# A minibinder against a Limosilactobacillus cyclic nucleotide-binding domain

The target is a cyclic nucleotide-binding domain-containing protein from Limosilactobacillus, or possibly one domain of it.

Target sequence: MIKSEAIILSINEVYEAINSDSQVRQLMRTVPLNILERMRVRYFASKQFVLHQDERYDHTYLLVSGRVKVFLNSPSGKQVVLDVYEPGMFLGEQEAIINRPYSASIVNISPVTVLEMANADFVEWT

The site is mostly helical, mixing nonpolar side chains with polar and charged ones. A 91-residue minibinder meets it chiefly through its third and fourth helices and the loop between them.

Starting binder: DFLEKVAEKLEDAIEESGLSDSMKEALELIADFVEELADDEDDEESFEDLLRKVLYRLVYYAIFNPNIYLTNDEAAAIFRAILDAFEEARN

The two are predicted to dock like this:
Amino acid sequence: MIKSEAIILSINEVYEAINSDSQVRQLMRTVPLNILERMRVRYFASKQFVLHQDERYDHTYLLVSGRVKVFLNSPSGKQVVLDVYEPGMFLGEQEAIINRPYSASIVNISPVTVLEMANADFVEWT
Amino acid sequence: DFLEKVAEKLEDAIEESGLSDSMKEALELIADFVEELADDEDDEESFEDLLRKVLYRLVYYAIFNPNIYLTNDEAAAIFRAILDAFEEARN
């Protein structure tokens, strides 16, 4: 019984995430079912979702709600903001495709919800 | 035989009062899918694997079908109805 309830909780999380944003909902129409089943919903308070420049990560993320800042650290220690990403945008997609470390740092500047997928699943999807 | 019972329980749920048009359509599509699974000759999947397959198929229908608009509460109710049908058919 506990396994069945966990399945119900997980499917509710997935549906709510997809249903939260129209761009995310449209994008998810193309996802293969087997990949959808392996995705995880992740929640992070502000500044708790951090991906570091020059590091490798095993997952690709789809931003479902909230905003993230993409930036570089200058030699002086100042941050150079390159972009702010919004729901419907992928994080780490290029690095997953070409198997490279992140070229810039990412930090969330609001609470965020993301869909987490293995890099291999992202590559298969696209 | 198990999946046939699940489909019967889902069809019974369709006749309950208080369902929105989208909820009825979603349940009809899922009952049809379960009947198709029941026709599959070589089905060795566990209770949990079948449940997951049916639940994710419903999400897929709700995303792809422009005539189905399930609120989060409506979807949660249908996910629960599917689990209830699985549990009743197992007994």

Every structure and every effect on binding described here comes from computation, not experiment. Each design alters the baseline, the best binder so far. Changed residues always belong to the binder.

## Tyr60→His

Tyr60, in helix 3, rests against the target's Leu33. The histidine variant, set against the starting design, is a stronger predicted binder and becomes the baseline. His60 keeps the Leu33 contact, adds Leu36 and hydrogen-bonds to the target's Val31 backbone. The compact ring probably suits a spot where exposed backbone adjoins nonpolar side chains.

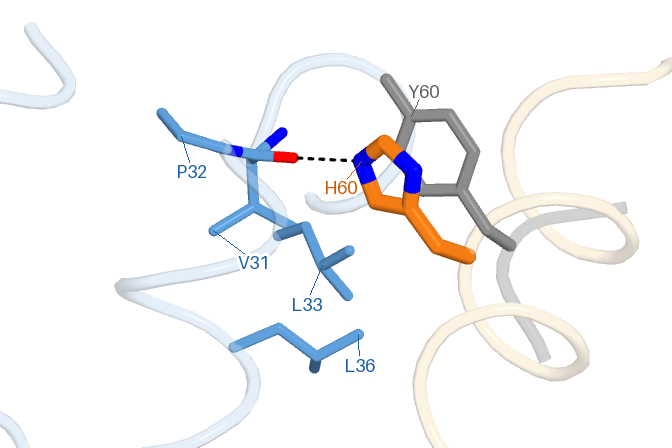
Tyr60→His beside the target's Val31, Pro32, Leu33 and Leu36, with the old side chain gray, the new one orange and target residues blue. In every panel, a dashed line is a polar contact in that particular model; a bond that most other predictions lack is treated as absent in the text.

## Ile63→Val

Ile63, in helix 3, touches the target's Ile18, Met28 and Arg29. With valine, the modelled hold is neither tighter nor looser, and the baseline stands. Val63 reaches the same residues, so the missing methyl group appears dispensable.

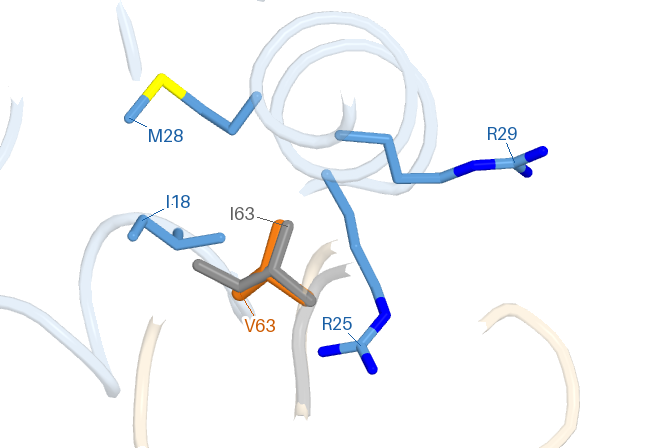
Ile63→Val with the target's Ile18, Arg25, Met28 and Arg29.

## Glu48→Asp + Tyr56→Thr

In helix 3, Glu48 lies against the target's Lys3 and Ile7, while Tyr56 spans Ile11, Val14, Leu36 and Glu37. The pair seems unfavorable to predicted binding and is dropped. Asp48 keeps its partners, but Thr56 gives up Ile11 and Val14 while gaining Leu33. Lost nonpolar coverage is a plausible cause, although neither change is tested alone.

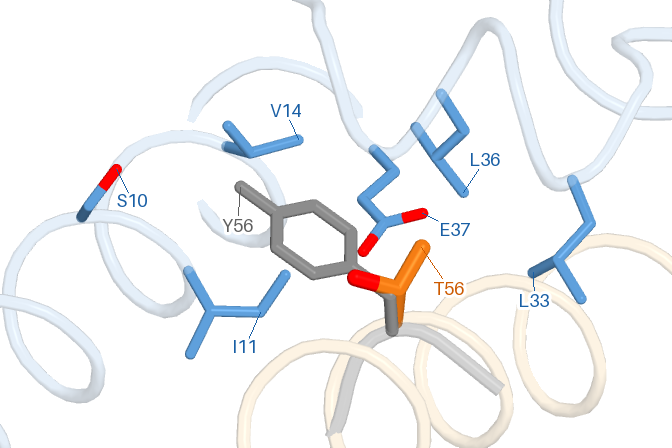
Tyr56→Thr with the target's Ile11, Val14, Leu33, Leu36 and Glu37.

## Leu83→Lys

Leu83, in helix 4, contacts the target's Ser4 and Ile8. Lysine neither helps nor hurts computed binding and is not adopted. It preserves both contacts and forms a salt bridge with the target's Glu5. An exposed ion pair may gain little over what each charge already gets from water.

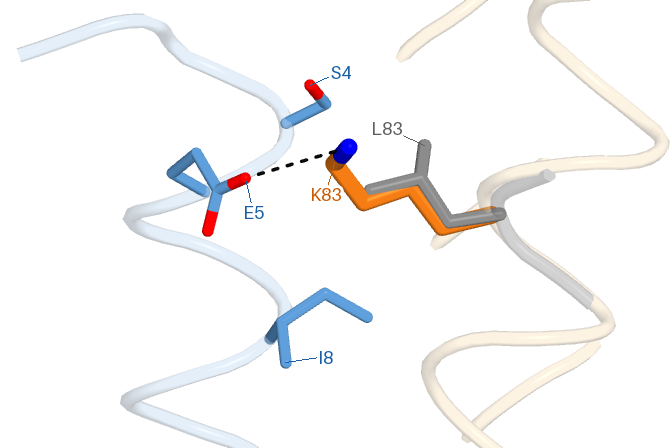
Leu83→Lys with the target's Ser4, Glu5 and Ile8.

## Phe64→Thr + Tyr69→Glu

Phe64, in helix 3, only grazes the target's Arg29, and Tyr69, in the loop, leans on Arg25. The variant behaves as an improved binder in the model, and both changes join His60 in the baseline.

Thr64 settles against Arg29, whereas Glu69 has no lasting target contact. His60 gains a hydrogen bond to the target's Leu33 backbone, and Ile63 now reaches Tyr15. Removing the bulky rings may let this region seat better, but the benefit cannot be assigned to either change.

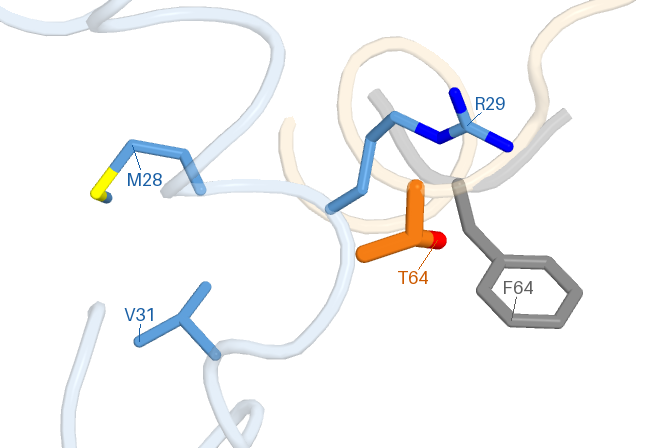
Phe64→Thr with the target's Met28, Arg29 and Val31.

## Ile63→Val in the Thr64, Glu69 background

Ile63 now nestles among the target's Tyr15, Ile18, Met28 and Leu36. The valine variant is predicted to be an equivalent binder, so isoleucine stays. Val63 retains only Tyr15 and Ile18, suggesting that the position need not be filled completely.

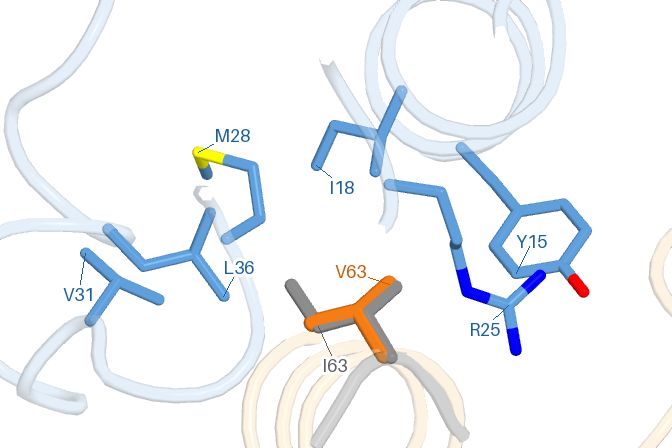
Ile63→Val with the target's Tyr15, Ile18, Met28 and Leu36.

## Ile63→Asp

Aspartate replaces the same isoleucine in its largely nonpolar surroundings. The computed hold is far looser, and the change is rejected. Asp63 forms salt bridges with the target's Arg25 and Arg29 but abandons the hydrophobic cluster, while His60 loses its hydrogen bond to Val31. Since valine is tolerated, the likely problem is charge more than size: the ion pairs apparently cannot repay the disrupted packing.

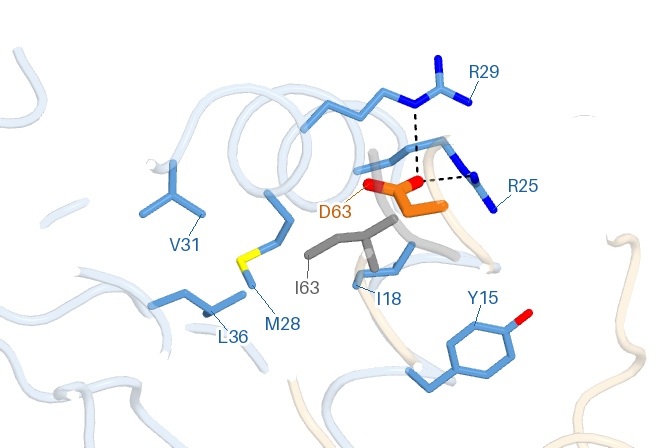
Ile63→Asp with the target's Tyr15, Ile18, Arg25, Met28, Arg29 and Leu36.

## Tyr56→Val + Leu70→Met

Tyr56 covers the target's Ile11, Leu36 and Glu37, and the backbone of loop residue Leu70 hydrogen-bonds to the target's Tyr15. The combination appears unfavorable to modelled binding and is set aside. Met70 preserves the hydrogen bond, but Val56 falls short of Ile11, as threonine did. This again hints that position 56 needs reach, though methionine may share responsibility.

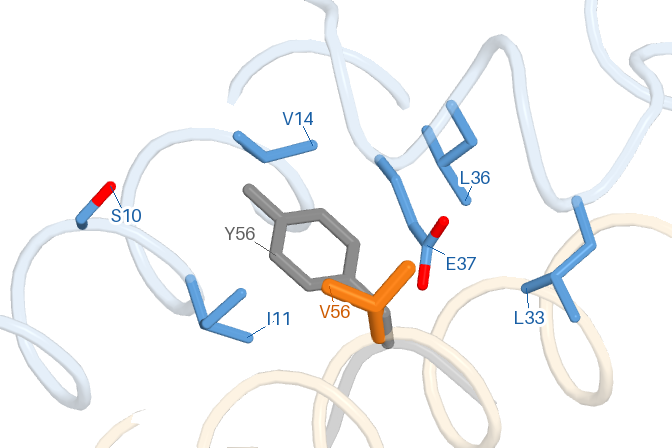
Tyr56→Val with the target's Ile11, Val14, Leu36 and Glu37.

## Phe79→Ile

Phe79, in helix 4, sits against the target's Ile11, Asn12 and Tyr15. Isoleucine neither helps nor hurts predicted binding, and the baseline is unchanged. Ile79 exchanges Tyr15 for Ile8, so a branched aliphatic group can apparently substitute for the ring.

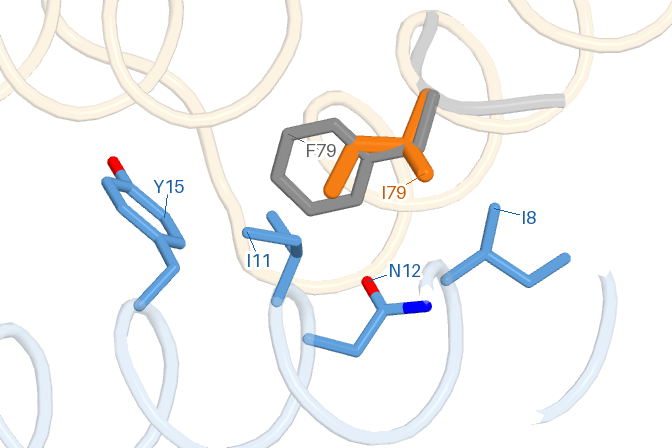
Phe79→Ile with the target's Ile8, Ile11, Asn12 and Tyr15.

## Leu55→Ala

Leu55, in helix 3, meets the target's Ile8 and Ile11. The alanine variant is modelled as equivalent to the baseline and is not kept. Ala55 touches only Ile11, but the binder's Leu51 picks up Ile8 and its Arg52 reaches Ile11. These neighbors may compensate for the smaller side chain.

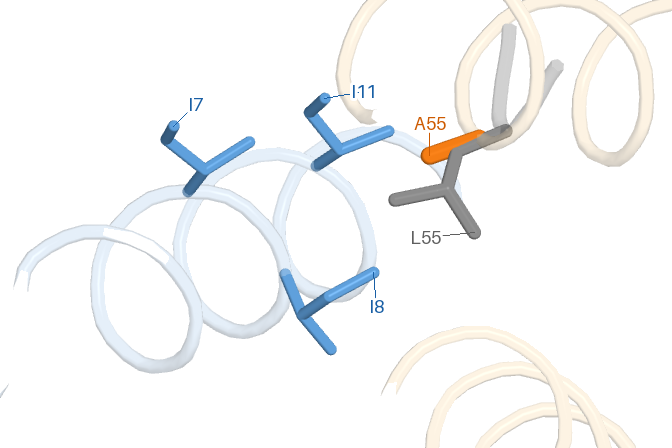
Leu55→Ala with the target's Ile7, Ile8 and Ile11.

## Leu55→Tyr

Tyrosine now replaces the leucine facing the target's Ile8 and Ile11. This variant is a weaker predicted binder and is discarded. Tyr55 adds the target's Ile7, but the binder's Phe79 loses Tyr15, and Val59 loses Ile11, as it also does in the alanine variant. The large ring probably crowds a space that accepts smaller groups.

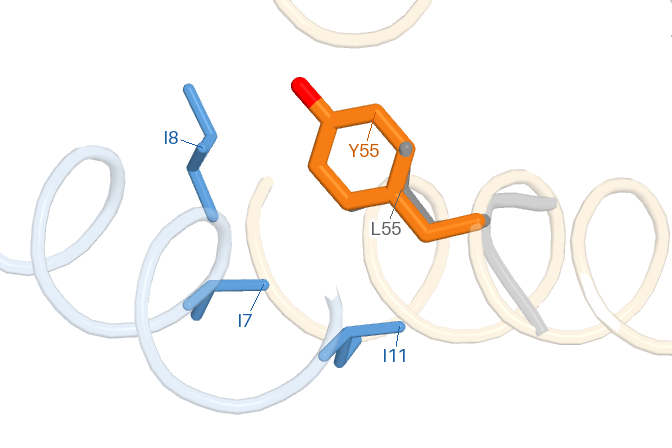
Leu55→Tyr with the target's Ile7, Ile8 and Ile11.

## Leu51→Glu

Leu51, in helix 3, lies along the target's Ser4 and Ile7. Glutamate loosens the modelled hold, so leucine remains. Glu51 scarcely reaches either residue, and the binder's Glu48 also loses Ile7. A carboxylate is presumably a poor cover for this nonpolar surface.

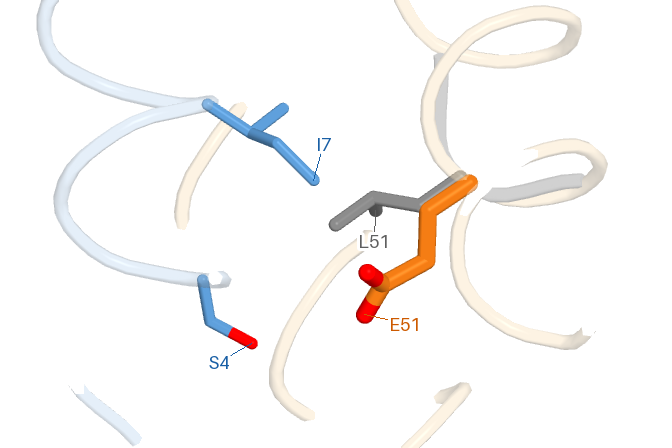
Leu51→Glu with the target's Ser4 and Ile7.

## Arg57→Gln

Arg57, in helix 3, only brushes the target's Leu33. Glutamine seems inconsequential for predicted binding and is not carried forward. Its contact is just as faint, consistent with a peripheral position whose charge matters little.

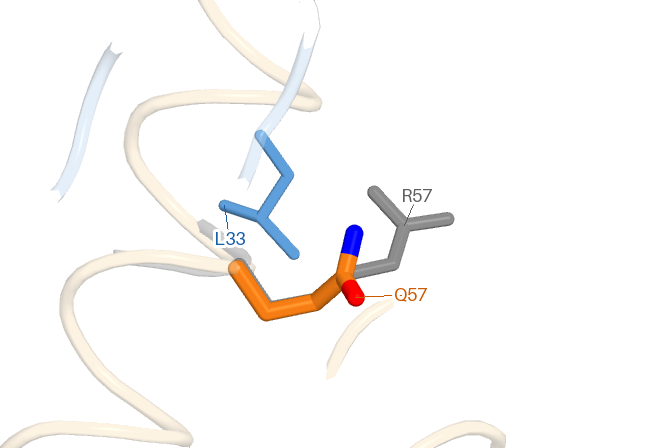
Arg57→Gln with the target's Leu33.

## Pro66→Asn + Ala76→Glu

Pro66, in the loop, skims the target's Arg29, and Ala76, in helix 4, is barely within reach of Asn12. Together the changes neither help nor hurt computed binding, and the baseline holds. Asn66 hydrogen-bonds to Arg29, while Glu76 contacts Asn12 but approaches the target's like-charged Glu16. Attraction and repulsion may cancel, or both may be minor.

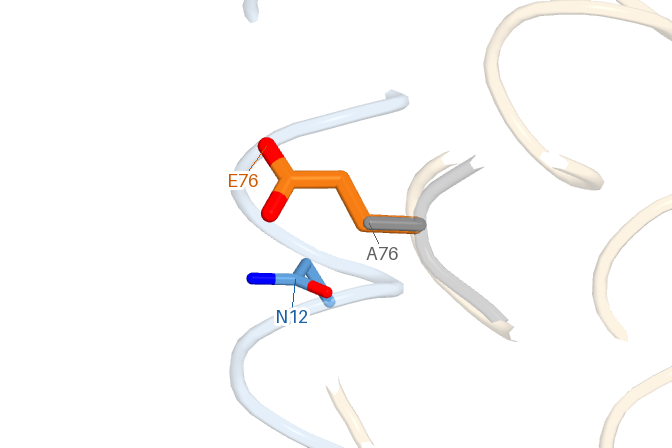
Ala76→Glu with the target's Asn12.

## His60→Ser + Thr64→Tyr

His60 hydrogen-bonds to the target's backbone at Val31 and Leu33 and also touches Leu36, while Thr64 rests on Arg29. The variant behaves as a severely compromised binder in the model and is rejected.

Ser60 loses those hydrogen bonds and hardly reaches Leu33. Tyr64 bonds to the Arg29 backbone, but the binder's Ile63 loses Tyr15 and Leu36. Given the earlier gain from histidine alone, its removal is a likely cause, although renewed bulk at position 64 may contribute.

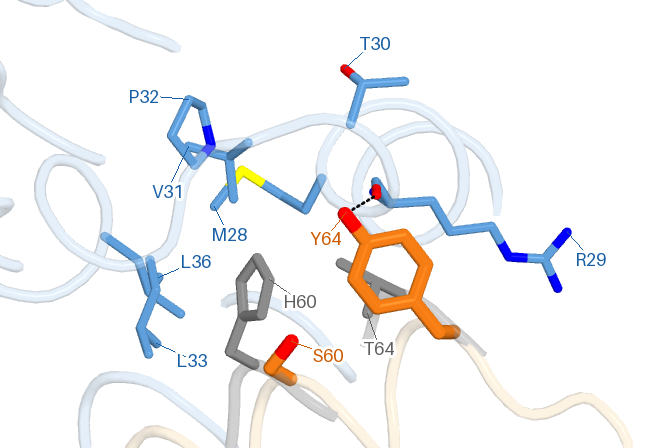
His60→Ser + Thr64→Tyr with the target's Arg29, Val31, Leu33 and Leu36.

## Leu70→Asn

Leu70 engages the target's Tyr15 through a backbone hydrogen bond. The asparagine variant is predicted to be a weaker binder, and leucine is retained. The bond survives, so the contacts do not explain the loss. Leucine may help shape the loop, which could also bear on the earlier design containing Met70.

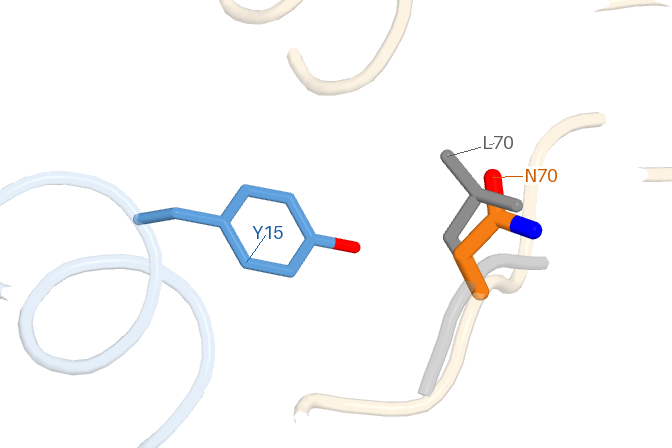
Leu70→Asn with the target's Tyr15.

## What the target asks of a binder

The best design carries Tyr60→His + Phe64→Thr + Tyr69→Glu. It is predicted to bind far better than the start, with a confidently modelled interface.

Final binder: DFLEKVAEKLEDAIEESGLSDSMKEALELIADFVEELADDEDDEESFEDLLRKVLYRLVHYAITNPNIELTNDEAAAIFRAILDAFEEARN

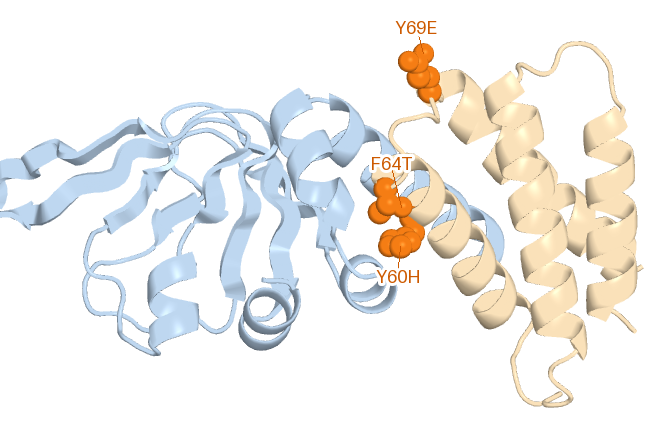
The final complex, with the target pale blue, the binder pale orange and side chains that differ from the start shown as orange spheres.

The predictions favor nonpolar coverage of the target's Ile7, Ile8, Ile11, Tyr15, Ile18 and Leu36, supplied by binder positions 51, 55, 56, 59, 63 and 79. Leucine suits 51, leucine or alanine 55, isoleucine or valine 63, and phenylalanine or isoleucine 79. Position 56 appears to prefer tyrosine's reach, though the evidence comes from paired changes.

Among polar interactions, the predictions most clearly favor histidine at 60, bonded to the target's backbone at Val31 and Leu33. Thr64 and Glu69 are favored as a pair, and leucine is preferred at 70. The binder's Asn72 and Arg80 also engage the target's Asn19 and Glu5, respectively, but their importance is untested.

The models argue against carboxylates at 51 and 63, tyrosine at 55, asparagine at 70, and serine at 60 combined with tyrosine at 64. Added polar contacts at 66, 76 and 83 bring no predicted gain, and salt bridges appear to be a poor exchange for hydrophobic packing.